Researcher: A surface that mixes exposed hydrophobic side chains with lysines, arginine and acidic residues poses a problem: how does a binder cover the oily parts while accommodating the charges? Here that surface belongs to the tRNA-binding domain of the Bacillus cereus phenylalanine--tRNA ligase beta subunit.

Target: NKGVKGVVVGHVLECEKHPEADKLSKCLIDIGEEEPVQIICGAANIAKGLKVPVAKVGAVLPGNFKIKKAKLRGEASHGMVCALQELGIDGKLVSKEYADGIFIFPSDAEVGADAL

Starting minibinder, 74 residues: SGAGEERRARRALLAKMRPKAAEVLAELGLADPKMTDRVLERAAEEYNLEQLEAIYNDSSLFQFLVLQTWDELQ

In silico complex, binder last:
């Protein structure tokens, strides 16, 4: 929340192993725009069907860290799937089930809505 | 001076970042000490001490910084 912006609710439409890196997942995520975007994610708890916070290209995360489009091991990534820490929430206030992984919204969260 | 202290603190932080950056790259089959150093040098050009500390203390964000920077250097 401290200067964090550009993070929206995303709905994971597809999620499969990255072809070149076993610890990465290649995900297709609906972020409320005309087309879903591909995002490469390293979190163990990412899965098809989840609603997750997505930092879009141009998003600003803690430390004034700006998200850019990238190729991660040869696959395009147009954002970052976030844990609560990246949303500016103190890690000590986070339940243990979310402390080491990405945050998961309730299934009825509105895709594309501001995640903060 | 404040500028000198910041430069020393920044170099100290980068020295701590180096083994973690090397580990990130090694886990993805990208181990290369010269590239690890180049990644950190590029990050130090883009971010100040406060930003680097925030990134370093968030392991997911640090991993993303390392990989994003690696990609920019290709």
């Amino acid at each position: 929340n401290k200067g964090v912006k550009g993070v929206v609710v995303g709905h994971v439409l597809e999620c499969e192993k990255h072809p070149e890196a076993d610890k990465l997942s290649k995900c297709l995520i609906d972020i409320g725009e005309e087309e879903p975007v591909q995002i490469i994610c390293g979190a163990a708890n990412i899965a098809k069907g989840l609603k997750v916070p997505v930092a879009k290209v141009g998003a600003v995360l803690p430390g004034n860290f700006k998200i850019k489009k990238a190729k991660l091991r040869g696959e395009a990534s147009h954002g970052m799937v976030c844990a609560l820490q990246e949303l500016g929430i103190d890690g000590k206030l986070v339940s243990k089930e979310y402390a080491d992984g990405i945050f998961i919204f309730p299934s009825d969260a509105e895709v594309g809505a501001d995640a903060l | 001076s404040g500028a000198g202290e910041e430069r020393r603190a920044r170099r100290a932080l980068l020295a701590k970042m180096r083994p973690k950056a090397a580990e990130v790259l090694a886990e993805l089959g990208l181990a290369d000490p010269k590239m690890t150093d180049r990644v950190l040098e590029r990050a130090a050009e883009e971010y100040n001490l406060e930003q680097l500390e925030a990134i370093y203390n968030d392991s997911s964000l640090f991993q993303f910084l390392v990989l994003q920077t690696w990609d920019e250097l290709q």

Modeller: All the structures and binding outcomes here are computed, and none is measured. Each step is compared with the reference, the best design up to that point.

Researcher: Does S60R, in the binder's fourth helix, cost us anything in binding?

Modeller: No, predicted binding improves greatly, and this becomes the reference. Serine only grazes target M80 and E86, whereas arginine lies against A83 and E86 and forms a salt bridge with the latter. Its reach and polar tip probably suit this acidic spot.

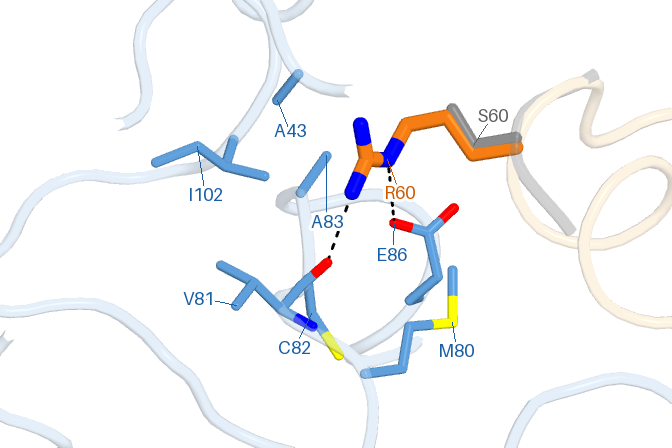
S60R, with the old side chain gray, the new one orange and target residues, including M80, A83 and E86, blue. Throughout, dashed lines are the polar contacts of just the one model drawn; the text goes by what most predictions agree on, which may be fewer bonds.

Researcher: What does L28E, in the first helix, do to the strength of the complex?

Modeller: It is predicted to weaken it, so the reference stays. Glutamate gains a salt bridge with target R73 but gives up leucine's packing against L24 and R73. Binder Q68 also loses hydrogen bonds to the target backbone. The charge pair apparently cannot repay those losses.

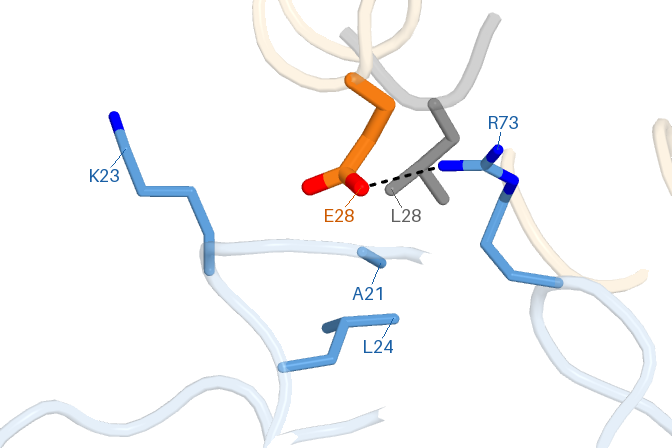
L28E beside target K23, L24 and R73.

Researcher: True or false: with L61I+E72K, both in the fourth helix, the binder falls short of the reference.

Modeller: True, by a wide predicted margin, and no reliable bound arrangement emerges. In the reference, binder L61 nestles among target L61, P62, F65 and M80, while binder E72 pairs with target K68. Reversing that charge could cause repulsion, and isoleucine could fit poorly, but their effects cannot be separated.

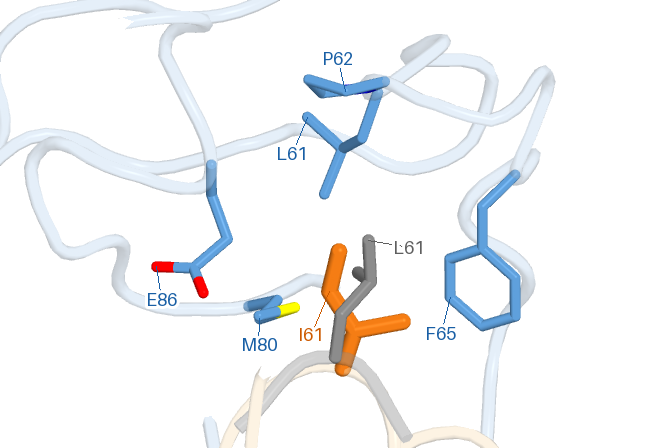
Binder L61I among target L61, P62, F65 and M80.

Researcher: Does R60I cost us any binding?

Modeller: Yes, the modelled loss is large, so arginine stays. Isoleucine touches target M80 and G101 instead of A83 and E86, and the salt bridge disappears. A short, branched hydrocarbon seems a poor replacement for a long polar side chain.

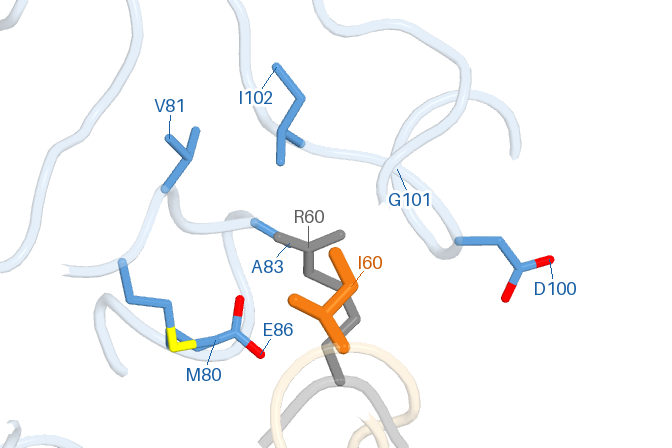
R60I near target M80, A83, E86 and G101.

Researcher: What does L28E+L65V, spanning the first and fourth helices, do to the complex?

Modeller: It strengthens it in the prediction, and both substitutions join S60R in the reference. E28 again trades packing for a salt bridge with target R73, while valine keeps leucine's contact with target F65. Since L28E alone does worse, L65V appears responsible, at least alongside E28, though its unchanged contact does not explain why.

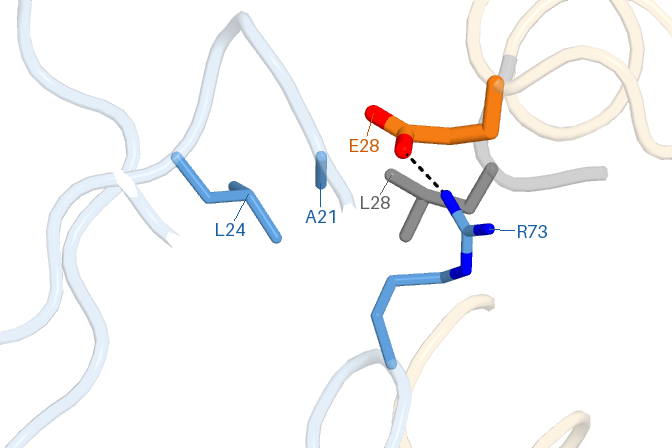
L28E with target A21, L24 and R73.

Researcher: True or false: with D58L, in the loop before the fourth helix, the binder no longer binds as well.

Modeller: False; it is expected to bind better, and D58L is carried forward. Aspartate touches target Q85 but sits near the like charge of E86. Leucine rests against both and adds target P62. Relief of repulsion and extra packing plausibly help. Binder R60 meanwhile exchanges its salt bridge with target E86 for a hydrogen bond from its own backbone.

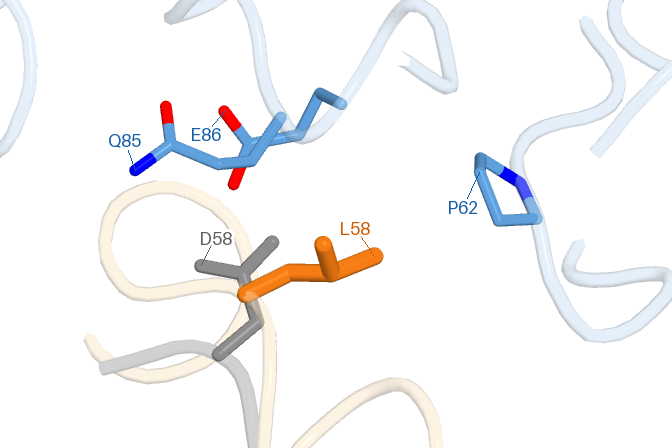
D58L beside target P62, Q85 and E86.

Researcher: Is there a binding cost to E27T, in the first helix?

Modeller: No, predicted binding holds, and the reference is unchanged. Threonine settles against target K23, which glutamate only brushes, but this contact seems to matter little.

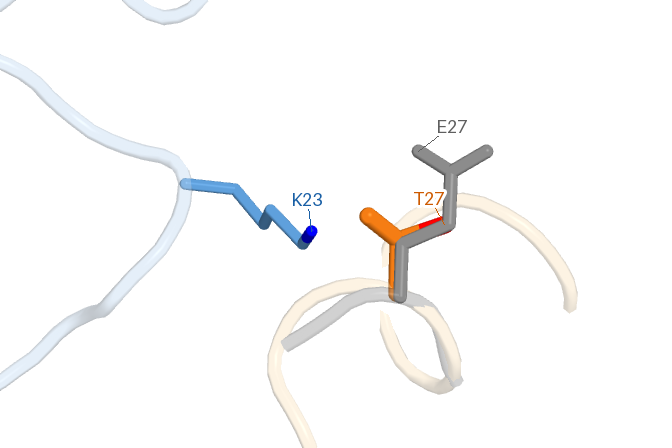
E27T next to target K23.

Researcher: How does S59M+D71Y, at opposite ends of the fourth helix, affect the complex?

Modeller: It is computed to weaken it severely, leaving no dependable pose. S59 has only glancing contact with target E86 and A99, whereas D71 hydrogen-bonds to the backbone of target R73 and G74. Bulky tyrosine might disrupt those bonds, but methionine could share the blame.

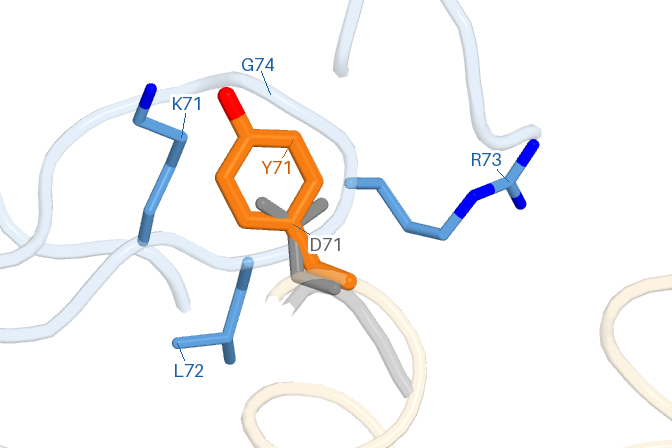
D71Y laid onto the earlier design's pose, with target K71, L72, R73 and G74.

Researcher: True or false: E28W leaves the binder weaker than the reference.

Modeller: True, according to the prediction, so E28 stays. Glutamate touches target L24 and pairs with R73. Tryptophan spreads across target K23, L24, G42 and R73 but forfeits the salt bridge. Broader contact apparently does not compensate, perhaps because a large ring suits this charged patch poorly.

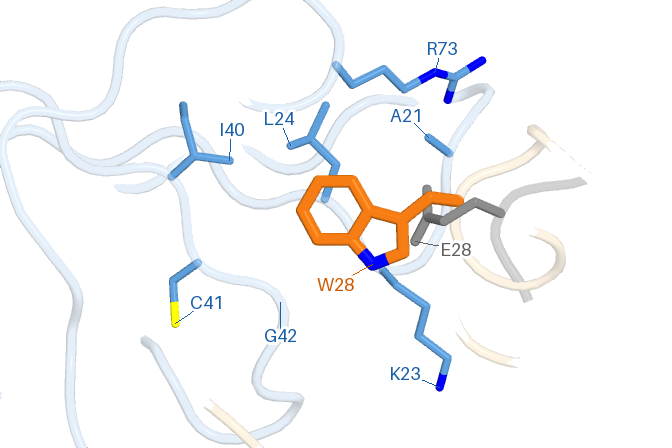
E28W among target K23, L24, G42 and R73.

Researcher: Does D71E cost us anything?

Modeller: No, modelled binding is about the same, and the reference keeps aspartate. Both acids lie against target K71 and R73 and hydrogen-bond to the backbone of R73 and G74, suggesting that this loop accepts a carboxylate at either length.

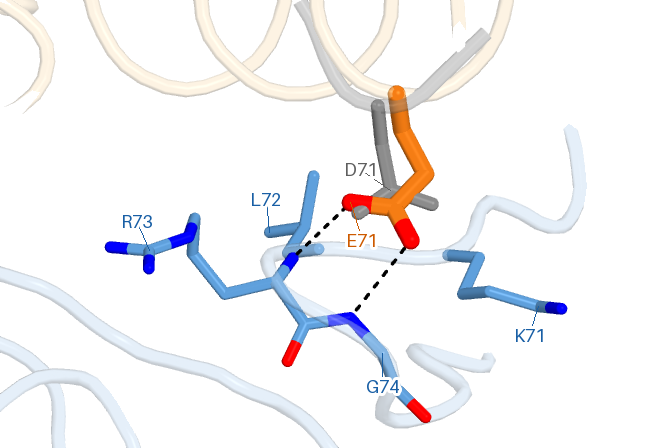
D71E alongside target K71, R73 and G74.

Researcher: What does binder L61S do to the strength of the complex?

Modeller: Nothing notable is predicted, so leucine remains. Serine loses target M80 but still touches F65, keeps the backbone hydrogen bond to E86 and adds one from its hydroxyl. That polar gain may offset the lost packing.

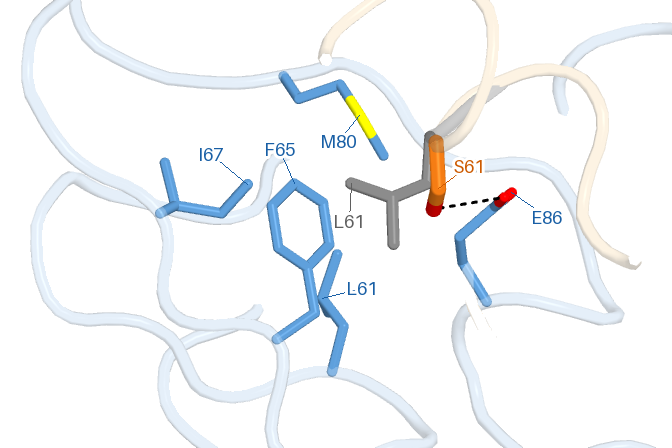
Binder L61S near target F65, M80 and E86.

Researcher: True or false: with F64H, in the fourth helix, binding drops below the reference.

Modeller: False; it is expected to bind about as well, without displacing the reference. Phenylalanine contacts target A70, L72 and M80, while histidine retains only M80. A smaller ring against that methionine may be enough.

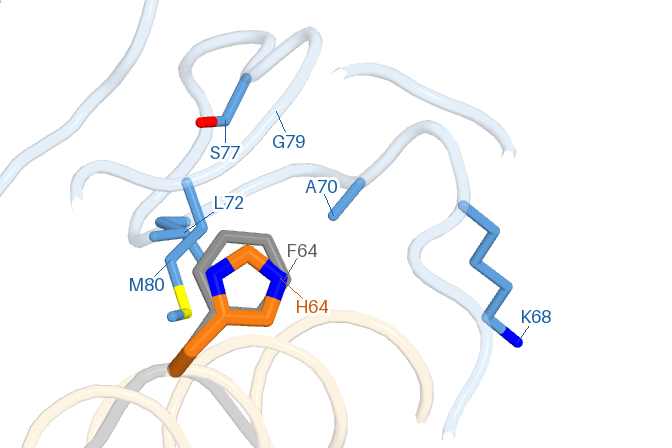
F64H with target A70, L72 and M80.

Researcher: Do we lose binding with A54Y+Q68Y, in the third and fourth helices?

Modeller: Yes, the predicted loss is large, and neither is kept. Alanine scarcely reaches target P62 and G63; Y54 covers them plus target L61 and F65, and hydrogen-bonds to the E86 backbone. Y68 adds target K68 and L72 to glutamine's contact with A70. These gains do not explain the result. Crowding is possible, but neither tyrosine can be singled out.

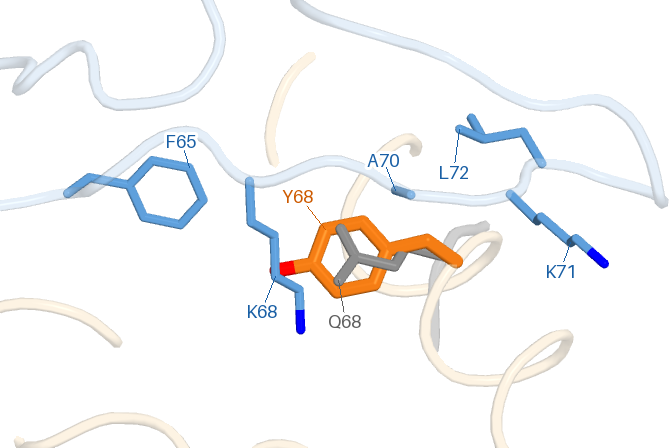
Q68Y beside target K68, A70 and L72.

Researcher: What does L58M do to the complex?

Modeller: Its computed strength hardly changes, and leucine stays. Methionine meets the same target residues, P62, Q85 and E86, so either uncharged, hydrophobic side chain seems to serve.

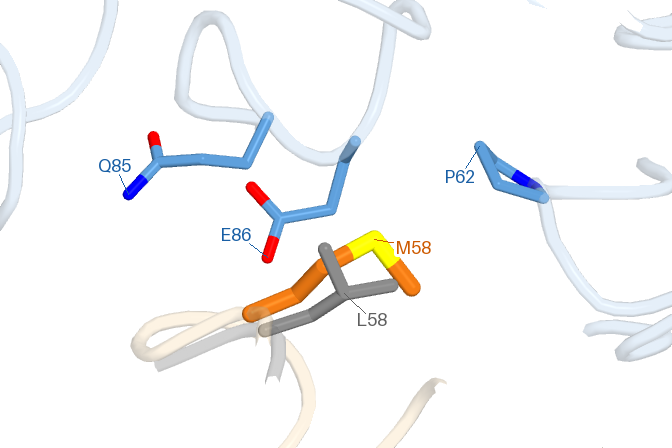
L58M against target P62, Q85 and E86.

Researcher: True or false: with R60Q, the binder no longer matches the reference.

Modeller: False; predicted binding is comparable, though the reference retains arginine. Glutamine preserves contact with target A83, E86 and I102 and the backbone hydrogen bond to E86, while swapping A43 for M80. With L58 in place, length and polarity appear to matter more than positive charge.

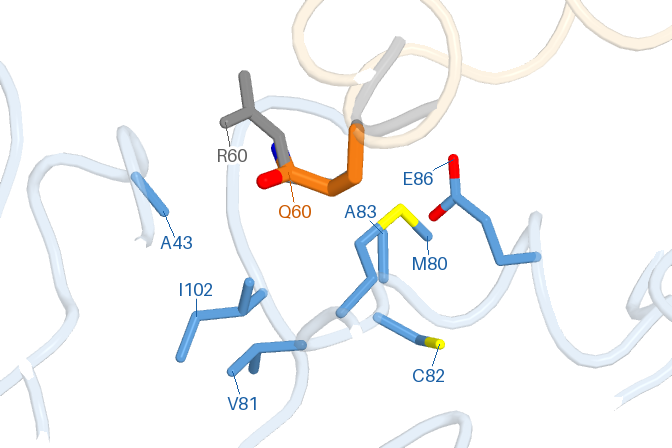
R60Q among target A43, M80, A83, E86 and I102.

Researcher: Does L58K+R60S carry a cost in binding?

Modeller: Yes, a heavy one in the model, so both are dropped. Lysine keeps leucine's contacts, but serine loses arginine's packing against target A43, A83, E86 and I102, retaining just the backbone hydrogen bond. That fits the first step's preference for arginine over serine, although lysine may also contribute.

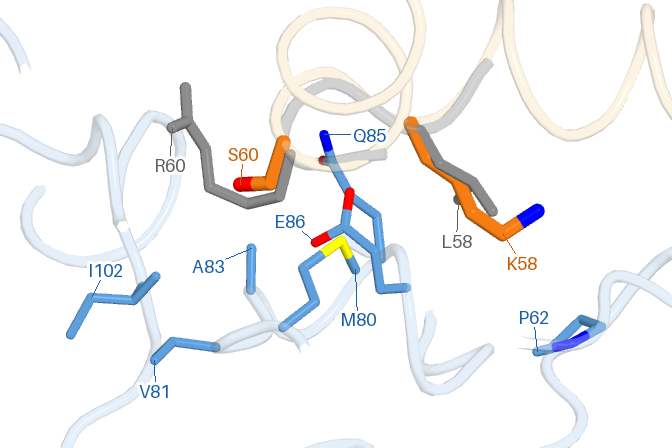
L58K+R60S with target P62, A83, Q85, E86 and I102.

Researcher: What does binder L61K do to the strength of the complex?

Modeller: It is predicted to weaken it sharply, and the reference stands. Lysine retains leucine's contacts with target F65, M80 and E86, but elsewhere binder E46 loses its salt bridge with target K68, and binder E50 and V65 part from target G63 and F65. Since serine is tolerated, the likely trouble is a long, charged side chain in hydrophobic surroundings.

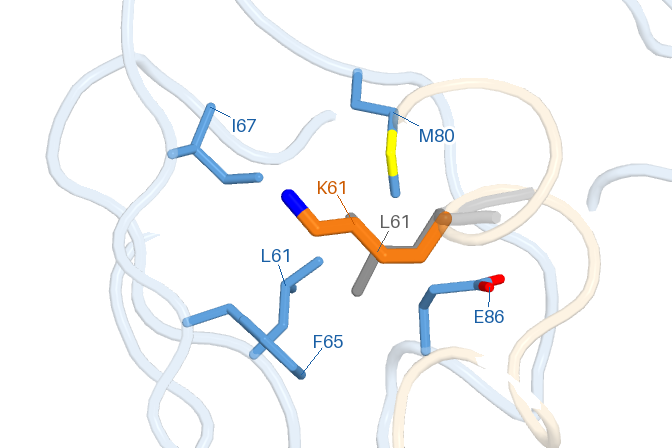
Binder L61K near target F65, I67, M80 and E86.

Researcher: Which design comes out best overall?

Modeller: The one carrying L28E+D58L+S60R+L65V. It is predicted to bind far better than the start, with a confidently modelled interface.

Its sequence: SGAGEERRARRALLAKMRPKAAEVLAEEGLADPKMTDRVLERAAEEYNLEQLEAIYNLSRLFQFVVLQTWDELQ

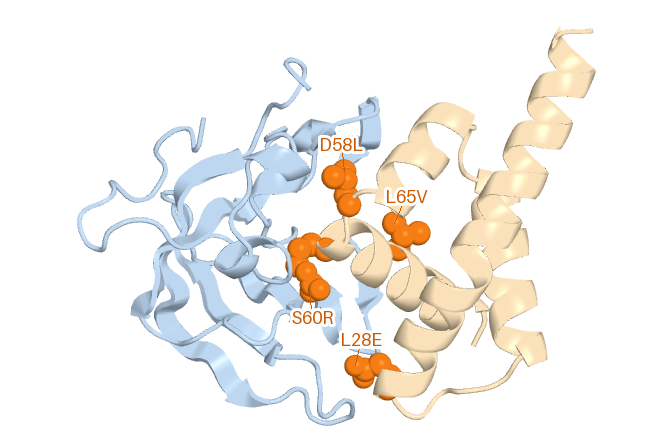
The whole final complex, with the target pale blue, the binder pale orange and side chains that differ from the start as orange spheres.

Researcher: What does this target want from a binder?

Modeller: The predictions favor an interface carried by the fourth helix and the loop before it. Near target E86, they prefer a hydrophobic leucine or methionine at binder position 58 and a long polar arginine or glutamine at 60.

Binder Y47, I55, L61 and V65 cover target F65, while binder F64 and L67 extend the packing across target M80, L72 and L24. There is some latitude, since the binder tolerates serine at 61 or histidine at 64. Around this patch, binder acids meet the basic loops: aspartate or glutamate at 71 engages the target backbone, E46 pairs with target K68, and E28 pairs with target R73, though E28 comes out ahead of leucine only in company with V65.

On the binder, the predictions argue against aspartate at 58, serine or isoleucine at 60, lysine at 61 and tryptophan at 28. L61I+E72K, S59M+D71Y and A54Y+Q68Y are disfavored as pairs. Adding large aromatic side chains can make more contacts here while still lowering predicted binding.